Biochemist: The target is a helix-hairpin-helix domain-containing protein from Pseudomonadota: TELRTRAKDALLTMEIAREEKVEEVSQDLRELEGVTPELLAKLADGGIHTRDDLADLAVDELVELSGLDEAAARALIIKAREHWFK

The starting nanobody, numbered sequentially, is: QVQLQESGGGLVQAGGSLRLSCAASGHTSSIRVTGWFRQAPGKEREFVGAIMKSDGMTSYADSVKDRFTISRDNAKNTVYLEMNNLKPEDTAVYYCAAPDRPSGILRPVEAYAYWGQGTQVTVSS

Modelled complex:
């Protein structure tokens, strides 16, 4: 029906918009160890597009945005910050 | 737009301790990292350590690791450098600094846009 088609179109539109946000992330963020495709999508949705964007987060902000536990979020942020202090 | 001012320098005997302060004013909400640097006579300015405003994580140069501690008081917009077990080699003008935006590398002096005037630390033997 037309209602069913419109609901399907809305879901597809949302998926395309999500994919476009993920495509905007920088290569340095994609290549960071521990950043899975699911995590990358959550980061992109939250406006985190570069490794430096991730490194700027406080640990609790990453927990809220990603759903990672605190230890995993802390480890990822420490890793993201490594290039700042080489 | 951001002003930084160090204080707390002075003369101290080897083995002693000293605490420096870095007070920030102006657009302090834009400060995400505060770095400490030092410049000994005849040498280039070198990285000492840095602290993240958001969560207080720190990084240190190997030469000062375990002797120096950086802390912050966000309510006062002040960062501290606690220097313990001081050595004559620590004699230098100490500077605090902040970048105007995040960069990929924060140890080089070129990463920092805002600088204090510096405070002299002299360690006598």
């Amino acid at each position: 029906t037309e209602l069913r088609t419109r609901a399907k179109d809305a879901l597809l539109t949302m998926e395309i918009a999500r994919e476009e946000k993920v495509e905007e992330v920088s290569q340095d963020l994609r290549e960071l160890e521990g950043v899975t495709p699911e995590l990358l999508a959550k980061l992109a949705d939250g406006g985190i597009h570069t490794r430096d964007d991730l490194a700027d987060l406080a640990v609790d902000e990453l927990v809220e945005l990603s759903g990672l536990d605190e230890a995993a979020a802390r480890a990822l942020i420490i890793k993201a910050r490594e290039h700042w202090f080489k | 737009q951001v002003q930084l001012q160090e204080s707390g320098g002075g003369l101290v005997q080897a083995g002693g301790s000293l605490r420096l302060s870095c007070a920030a004013s102006g657009h302090t909400s834009s400060i995400r990292v505060t770095g400490w640097f030092r410049q000994a006579p005849g040498k280039e300015r070198e990285f000492v350590g840095a602290i993240m405003k958001s969560d207080g994580m720190t990084s240190y140069a190997d030469s000062v690791k375990d002797r120096f501690t950086i802390s912050r008081d966000n309510a006062k917009n002040t960062v501290y450098l606690e220097m313990n077990n001081l050595k004559p080699e620590d004699t230098a003008v100490y500077y605090c600094a902040a970048p105007d935006r995040p960069s990929g590398i924060l140890r080089p002096v070129e990463a920092y846009a805002y600088w204090g005037q510096g405070t002299q630390v002299t360690v006598s033997s």

Structural biologist: Every structure here, and every gain, loss or tie, is computed rather than measured.

Biochemist: The first mutant is I105N, in the binder's CDR3, where isoleucine only grazes target H83 and W84. Is the predicted effect on affinity positive, negative or null?

Structural biologist: Positive, so it becomes the baseline. Asparagine also brushes target F85 and K86, and binder M52 picks up F85. A polar side chain may suit this lightly contacting spot, though such faint contacts explain little.

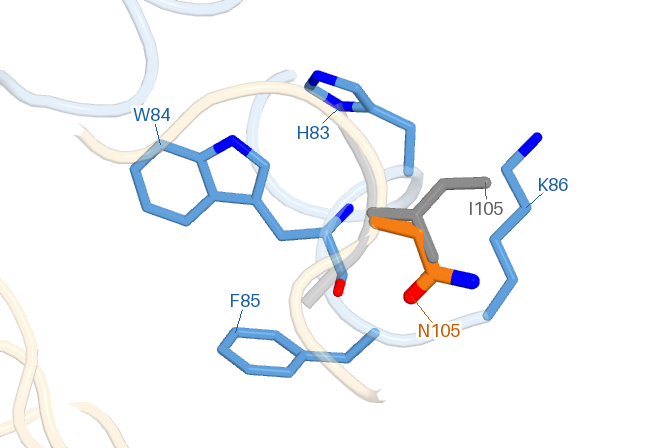
Binder I105N beside target H83, W84, F85 and K86, with old side chains gray, new ones orange and target residues blue. Each close-up shows one of several predicted models, with close polar atoms joined by dashes; a bond that most other predictions lack is treated as absent in the text.

Biochemist: Take M52Y with R101K. In CDR2, M52 rests against target R81, W84 and F85; in CDR3, R101 forms a salt bridge with target D53. Bad news for binding?

Structural biologist: Yes, predicted binding suffers, and the baseline stays. The mutant has no reliable placement on the target, so I can't read new contacts or blame either swap.

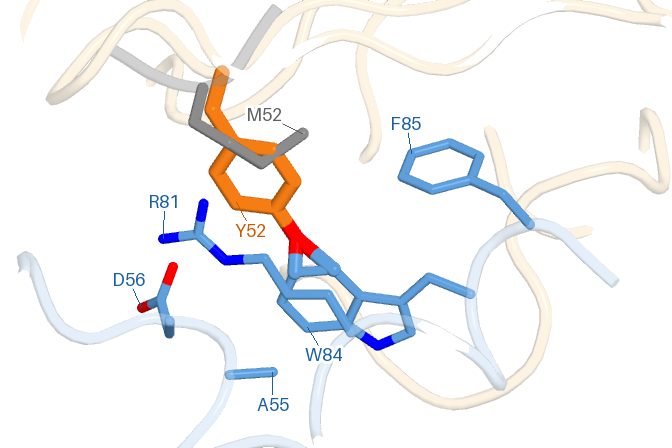
Binder M52Y with target A55, D56, R81, W84 and F85.

Biochemist: Now pair M52Y with K53M. Its CDR2 neighbor K53 has no consistent target contact. Is that a neutral change?

Structural biologist: No, it's predicted to be detrimental. Again the binding geometry is uncertain. Both mutants share the tyrosine, which makes it a suspect, but neither isolates it.

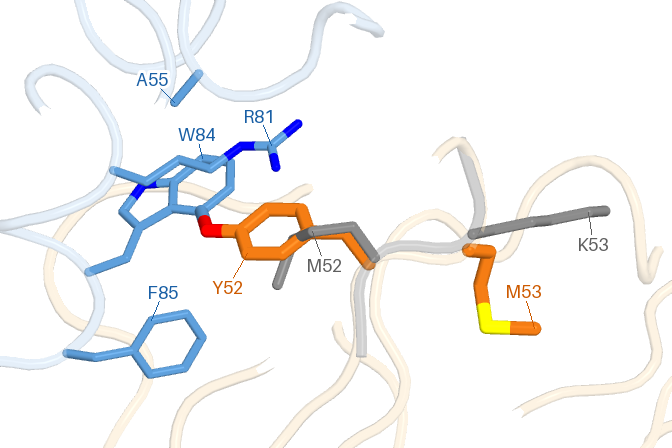
Binder M52Y and K53M with target A55, R81, W84 and F85.

Biochemist: In CDR3, L106 lies against target W84 and F85 and makes a backbone-to-backbone hydrogen bond with W84. R107 leans on F85 and hydrogen-bonds to its backbone. Is L106F with R107F an upgrade over the baseline?

Structural biologist: No, a predicted downgrade, with no dependable pose. Phenylalanine lacks arginine's side-chain hydrogen-bond donors, and two new rings may crowd this patch, but the effects can't be separated.

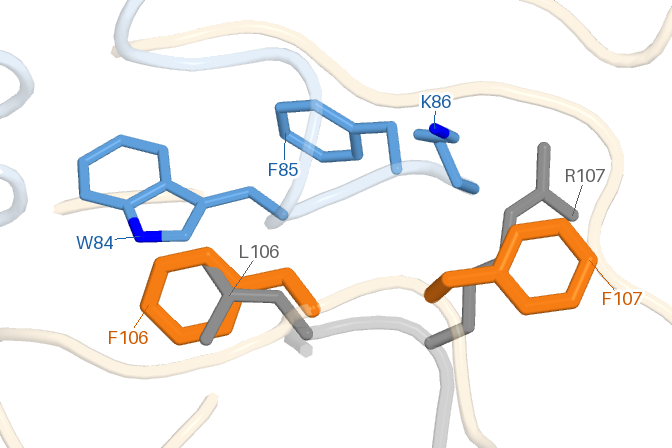
Binder L106F and R107F with target W84, F85 and K86.

Biochemist: Would M52Y alone, replacing that methionine against target R81, W84 and F85, tighten or loosen the grip?

Structural biologist: Loosen it greatly, the prediction says. No convincing pose emerges. This swap is enough to do harm in the present baseline, perhaps because the rigid ring can't settle among these neighbors as flexible methionine does.

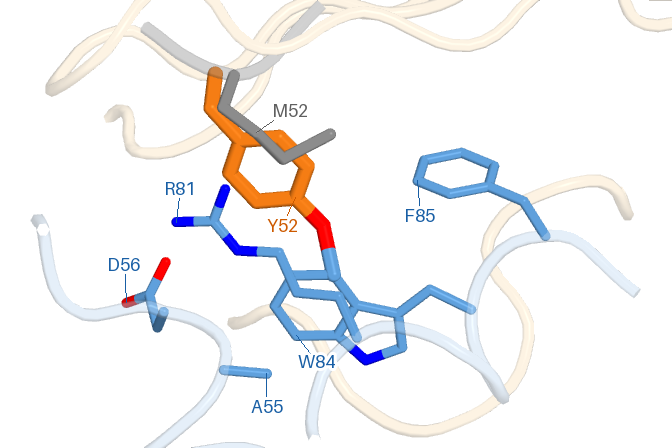
Binder M52Y with target A55, D56, R81, W84 and F85.

Biochemist: Next is V33L with R101K. V33, in CDR1, touches target W84, and R101 pairs with target D53. Positive, negative or null?

Structural biologist: Positive in the prediction, and both swaps join the baseline. L33 reaches target F85 as well as W84, while binder M52 gives up F85. K101 keeps the salt bridge. The longer leucine plausibly covers the two aromatic rings better, though the credit belongs to the pair.

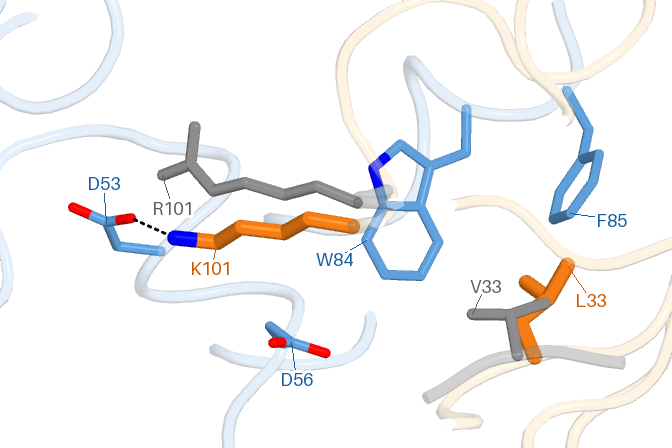
Binder V33L and R101K with target D53, D56, W84 and F85.

Biochemist: On that baseline, take M52Y with K53M again. M52 now touches target R81 and W84, and K53 still has no steady partner. Is this bad news?

Structural biologist: No, good news: predicted binding rises, and both swaps are kept. Y52 retains R81 and W84, settles against target D56 and hydrogen-bonds to both its side chain and backbone. Binder P102 also gains D56, while M53 makes no lasting contact. So the same pair fares differently once L33 and K101 are present. Perhaps leucine's coverage of F85 lets the tyrosine face D56.

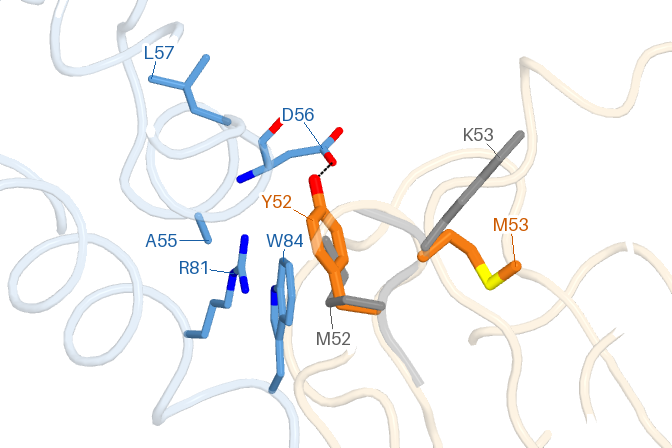
Binder M52Y and K53M with target A55, D56, L57, R81 and W84.

Biochemist: Consider Y52I with N105S. Y52 has those bonds to target D56, plus packing on R81 and W84; N105 skims target H83, W84 and K86. A neutral change?

Structural biologist: No, it's computed to be detrimental. I52 touches R81, W84 and F85 but loses D56. Binder R32 also loses its bond to the D56 backbone, and P102 its D56 contact, although R107 gains K86. S105 skims the same residues as before. I suspect the weakened hold on D56, but two swaps are involved.

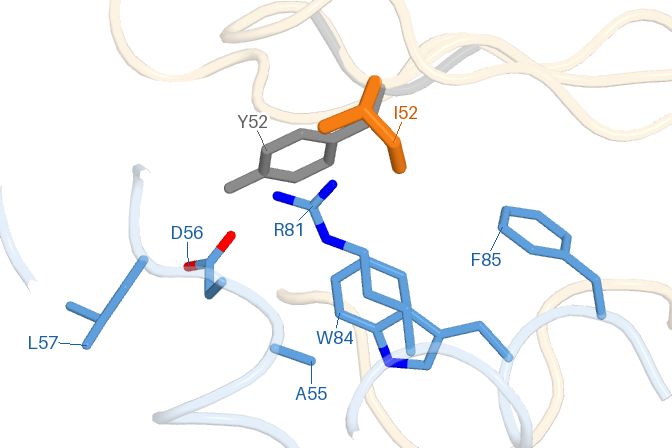
Binder Y52I with target A55, D56, L57, R81, W84 and F85.

Biochemist: Binder D55, in CDR2, forms a salt bridge with target R81, and N105 has only those glancing contacts. Is D55K with N105V an upgrade?

Structural biologist: No, a steep predicted downgrade, without a trustworthy pose. Lysine would put a positive charge near the arginine, turning attraction into repulsion. That's a likely cause, though the valine may contribute.

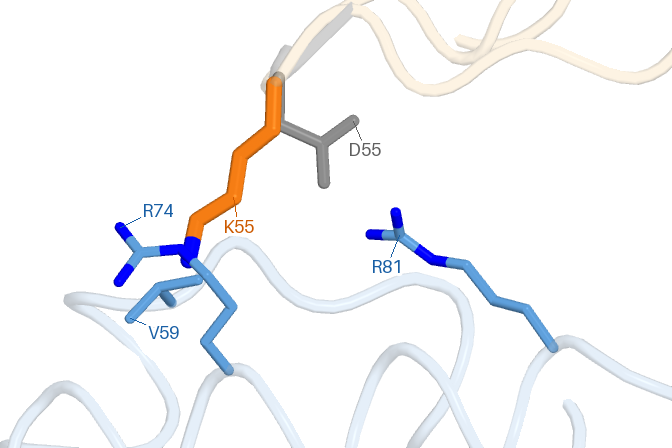
Binder D55K, overlaid on the earlier design's pose, with target V59, R74 and R81.

Biochemist: Would Y52K with L106W tighten or loosen the grip? Y52 bonds to target D56, and L106 sits against target W84 and F85.

Structural biologist: The modelled grip is much looser, and the mutant has no clear placement. Lysine could in principle pair with D56, but it gives up the ring and brings positive charge near target R81. Tryptophan may also be too bulky at 106. Either could be responsible.

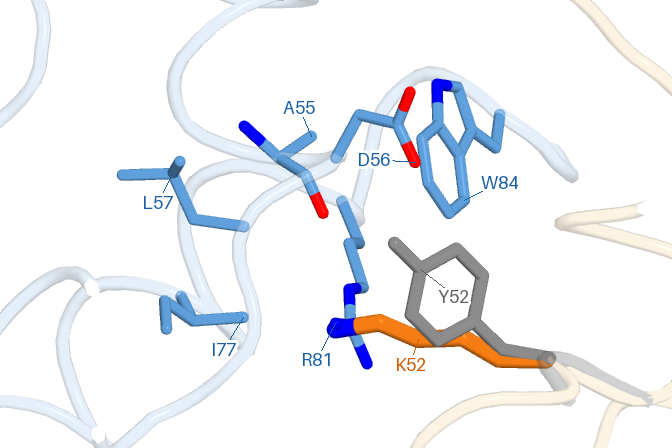
Binder Y52K, overlaid on the earlier design's pose, with target A55, D56, L57, I77, R81 and W84.

Biochemist: P102, in CDR3, nestles against target D56 and W84. Is the effect of P102L positive, negative or null?

Structural biologist: Negative, as predicted here. Leucine touches both residues, but the damage shows nearby: binder K101 loses its salt bridge to target D53, S103 its hydrogen bond to target D52, and R32 its packing on D56. Proline's restricted backbone probably holds the loop in shape for those contacts.

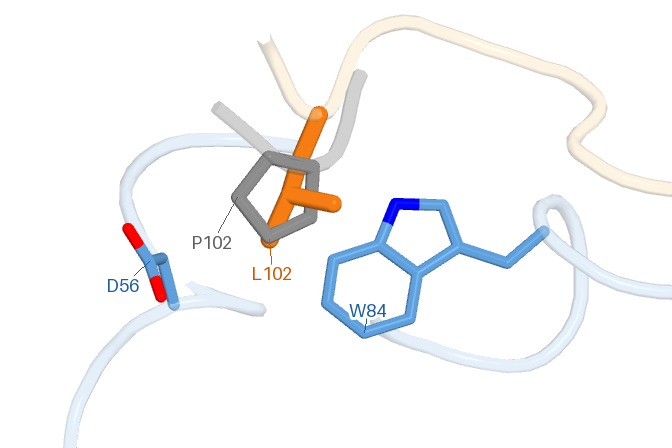
Binder P102L with target D56 and W84.

Biochemist: Then L33F with S59T. L33 covers target W84 and F85, and S59, in CDR2, touches F85. Bad news?

Structural biologist: Yes, predicted binding suffers badly. Both new residues touch F85, but F33 loses W84. The binder's K101 loses D53, P102 loses D56 and L106 loses F85, while N105 gains a bond to the target's K86 backbone and R107 packs against K86. The added bulk seems to shift the binder, though I can't assign that to one swap.

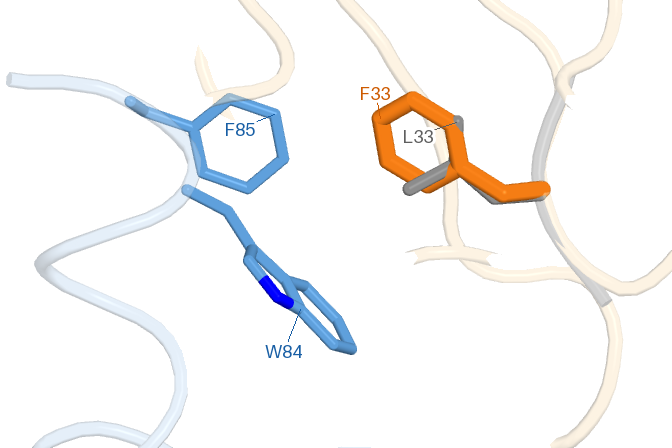
Binder L33F with target W84 and F85.

Biochemist: Y112, in CDR3, makes only marginal contact with target F85. Is Y112F neutral?

Structural biologist: No, it's strongly detrimental in the prediction, and no well-defined pose remains. The target contacts don't explain that. The missing hydroxyl might support the binder's own loop, but that's a guess.

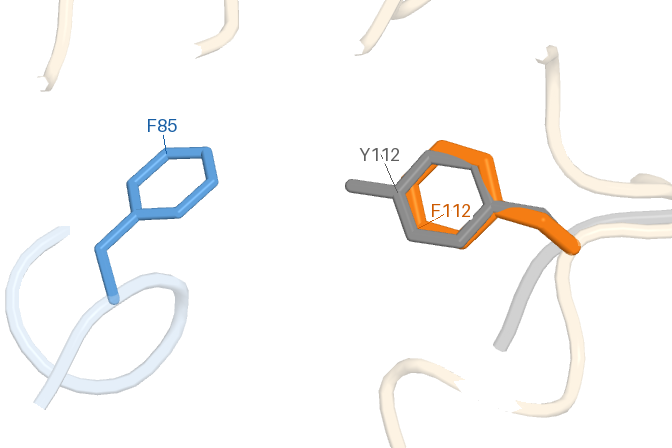
Binder Y112F, overlaid on the earlier design's pose, with target F85.

Biochemist: What about Y52F alone, where tyrosine bonds to target D56 and packs on D56, R81 and W84? An upgrade over the baseline?

Structural biologist: No, a large predicted downgrade. F52 lies against R81, W84 and F85, with the D56 contacts gone. Binder L33 loses both W84 and F85, while S54 picks up target A58. Only the hydroxyl is removed, so its hydrogen bonds probably anchor the ring and keep the neighboring packing in place.

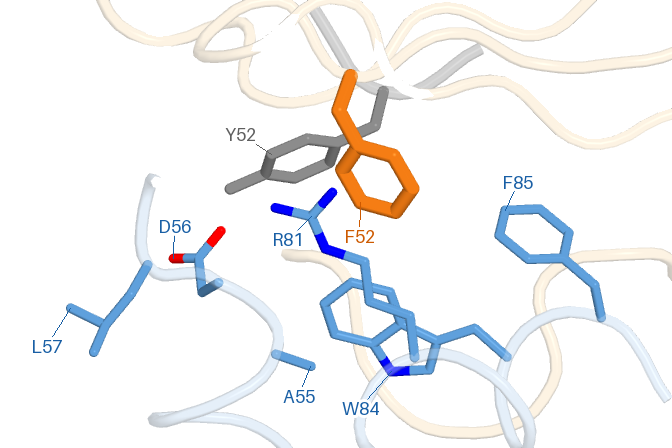
Binder Y52F with target A55, D56, L57, R81, W84 and F85.

Biochemist: D100, in CDR3, has no persistent target contact. Would D100E tighten or loosen the grip?

Structural biologist: Neither, likely. Predicted binding is about the same, so the baseline keeps aspartate. Glutamate finds no steady partner either, and preserving the charge presumably disturbs little.

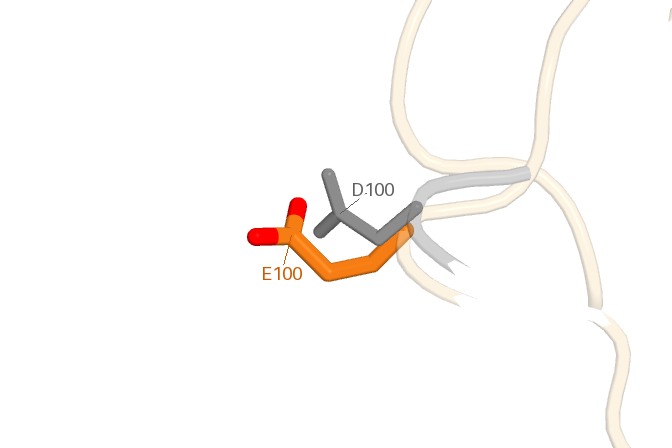
Binder D100E, with no target residue close enough to be drawn.

Biochemist: And L33A, replacing the leucine that lies against target W84 and F85? Positive, negative or null?

Structural biologist: Sharply negative in the prediction, with no credible pose. Alanine is probably too short to cover those rings, leaving a gap in the hydrophobic packing.

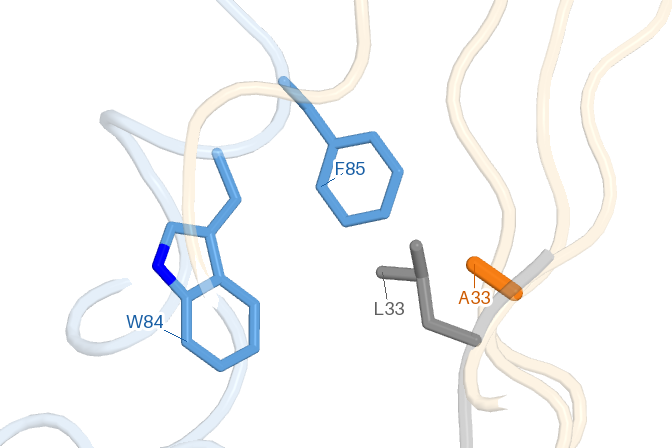
Binder L33A with target W84 and F85.

Biochemist: Which design comes out best overall?

Structural biologist: The one carrying V33L, M52Y, K53M, R101K and I105N. It's predicted to bind far better than the start, with moderate confidence in the interface: QVQLQESGGGLVQAGGSLRLSCAASGHTSSIRLTGWFRQAPGKEREFVGAIYMSDGMTSYADSVKDRFTISRDNAKNTVYLEMNNLKPEDTAVYYCAAPDKPSGNLRPVEAYAYWGQGTQVTVSS

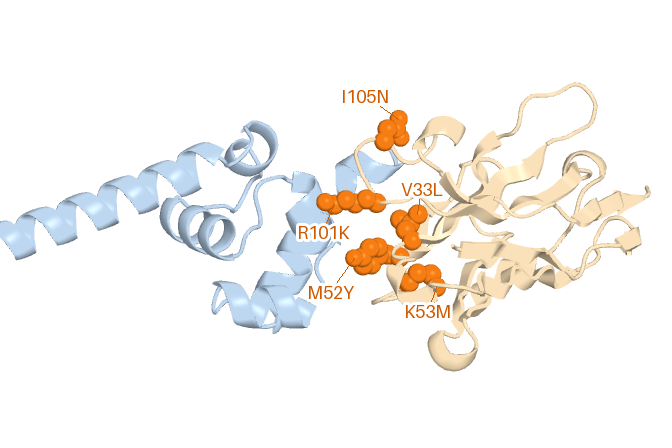
The whole final complex, with the target pale blue, the binder pale orange and side chains that differ from the start as orange spheres.

Biochemist: So what does this target want from a binder?

Structural biologist: The predictions favor close packing around its helical W84 and F85, using medium-sized leucines at binder positions 33 and 106. Binder F47, A50, S59 and R107 add coverage of F85, while L106 and R107 hydrogen-bond to the target backbone.

Beside that patch, they favor polar partners for the target's charges. Its D56 takes binder R32 and the hydroxyl of Y52, its D53 takes a positive side chain at 101, its D52 takes hydrogen bonds from S103 and G104, and its R81 takes the acidic D55. Proline at 102, tyrosine at 112 and asparagine at 105 are also preferred, the last two for unclear reasons.

They disfavor shrinking 33 to alanine or removing either of those tyrosine hydroxyls. Aromatic bulk at 33, 106 or 107 and charge reversal at 55 also look risky, though these appear only in paired swaps. And context matters: tyrosine at 52 is favored only in the designs that already carry L33 and K101.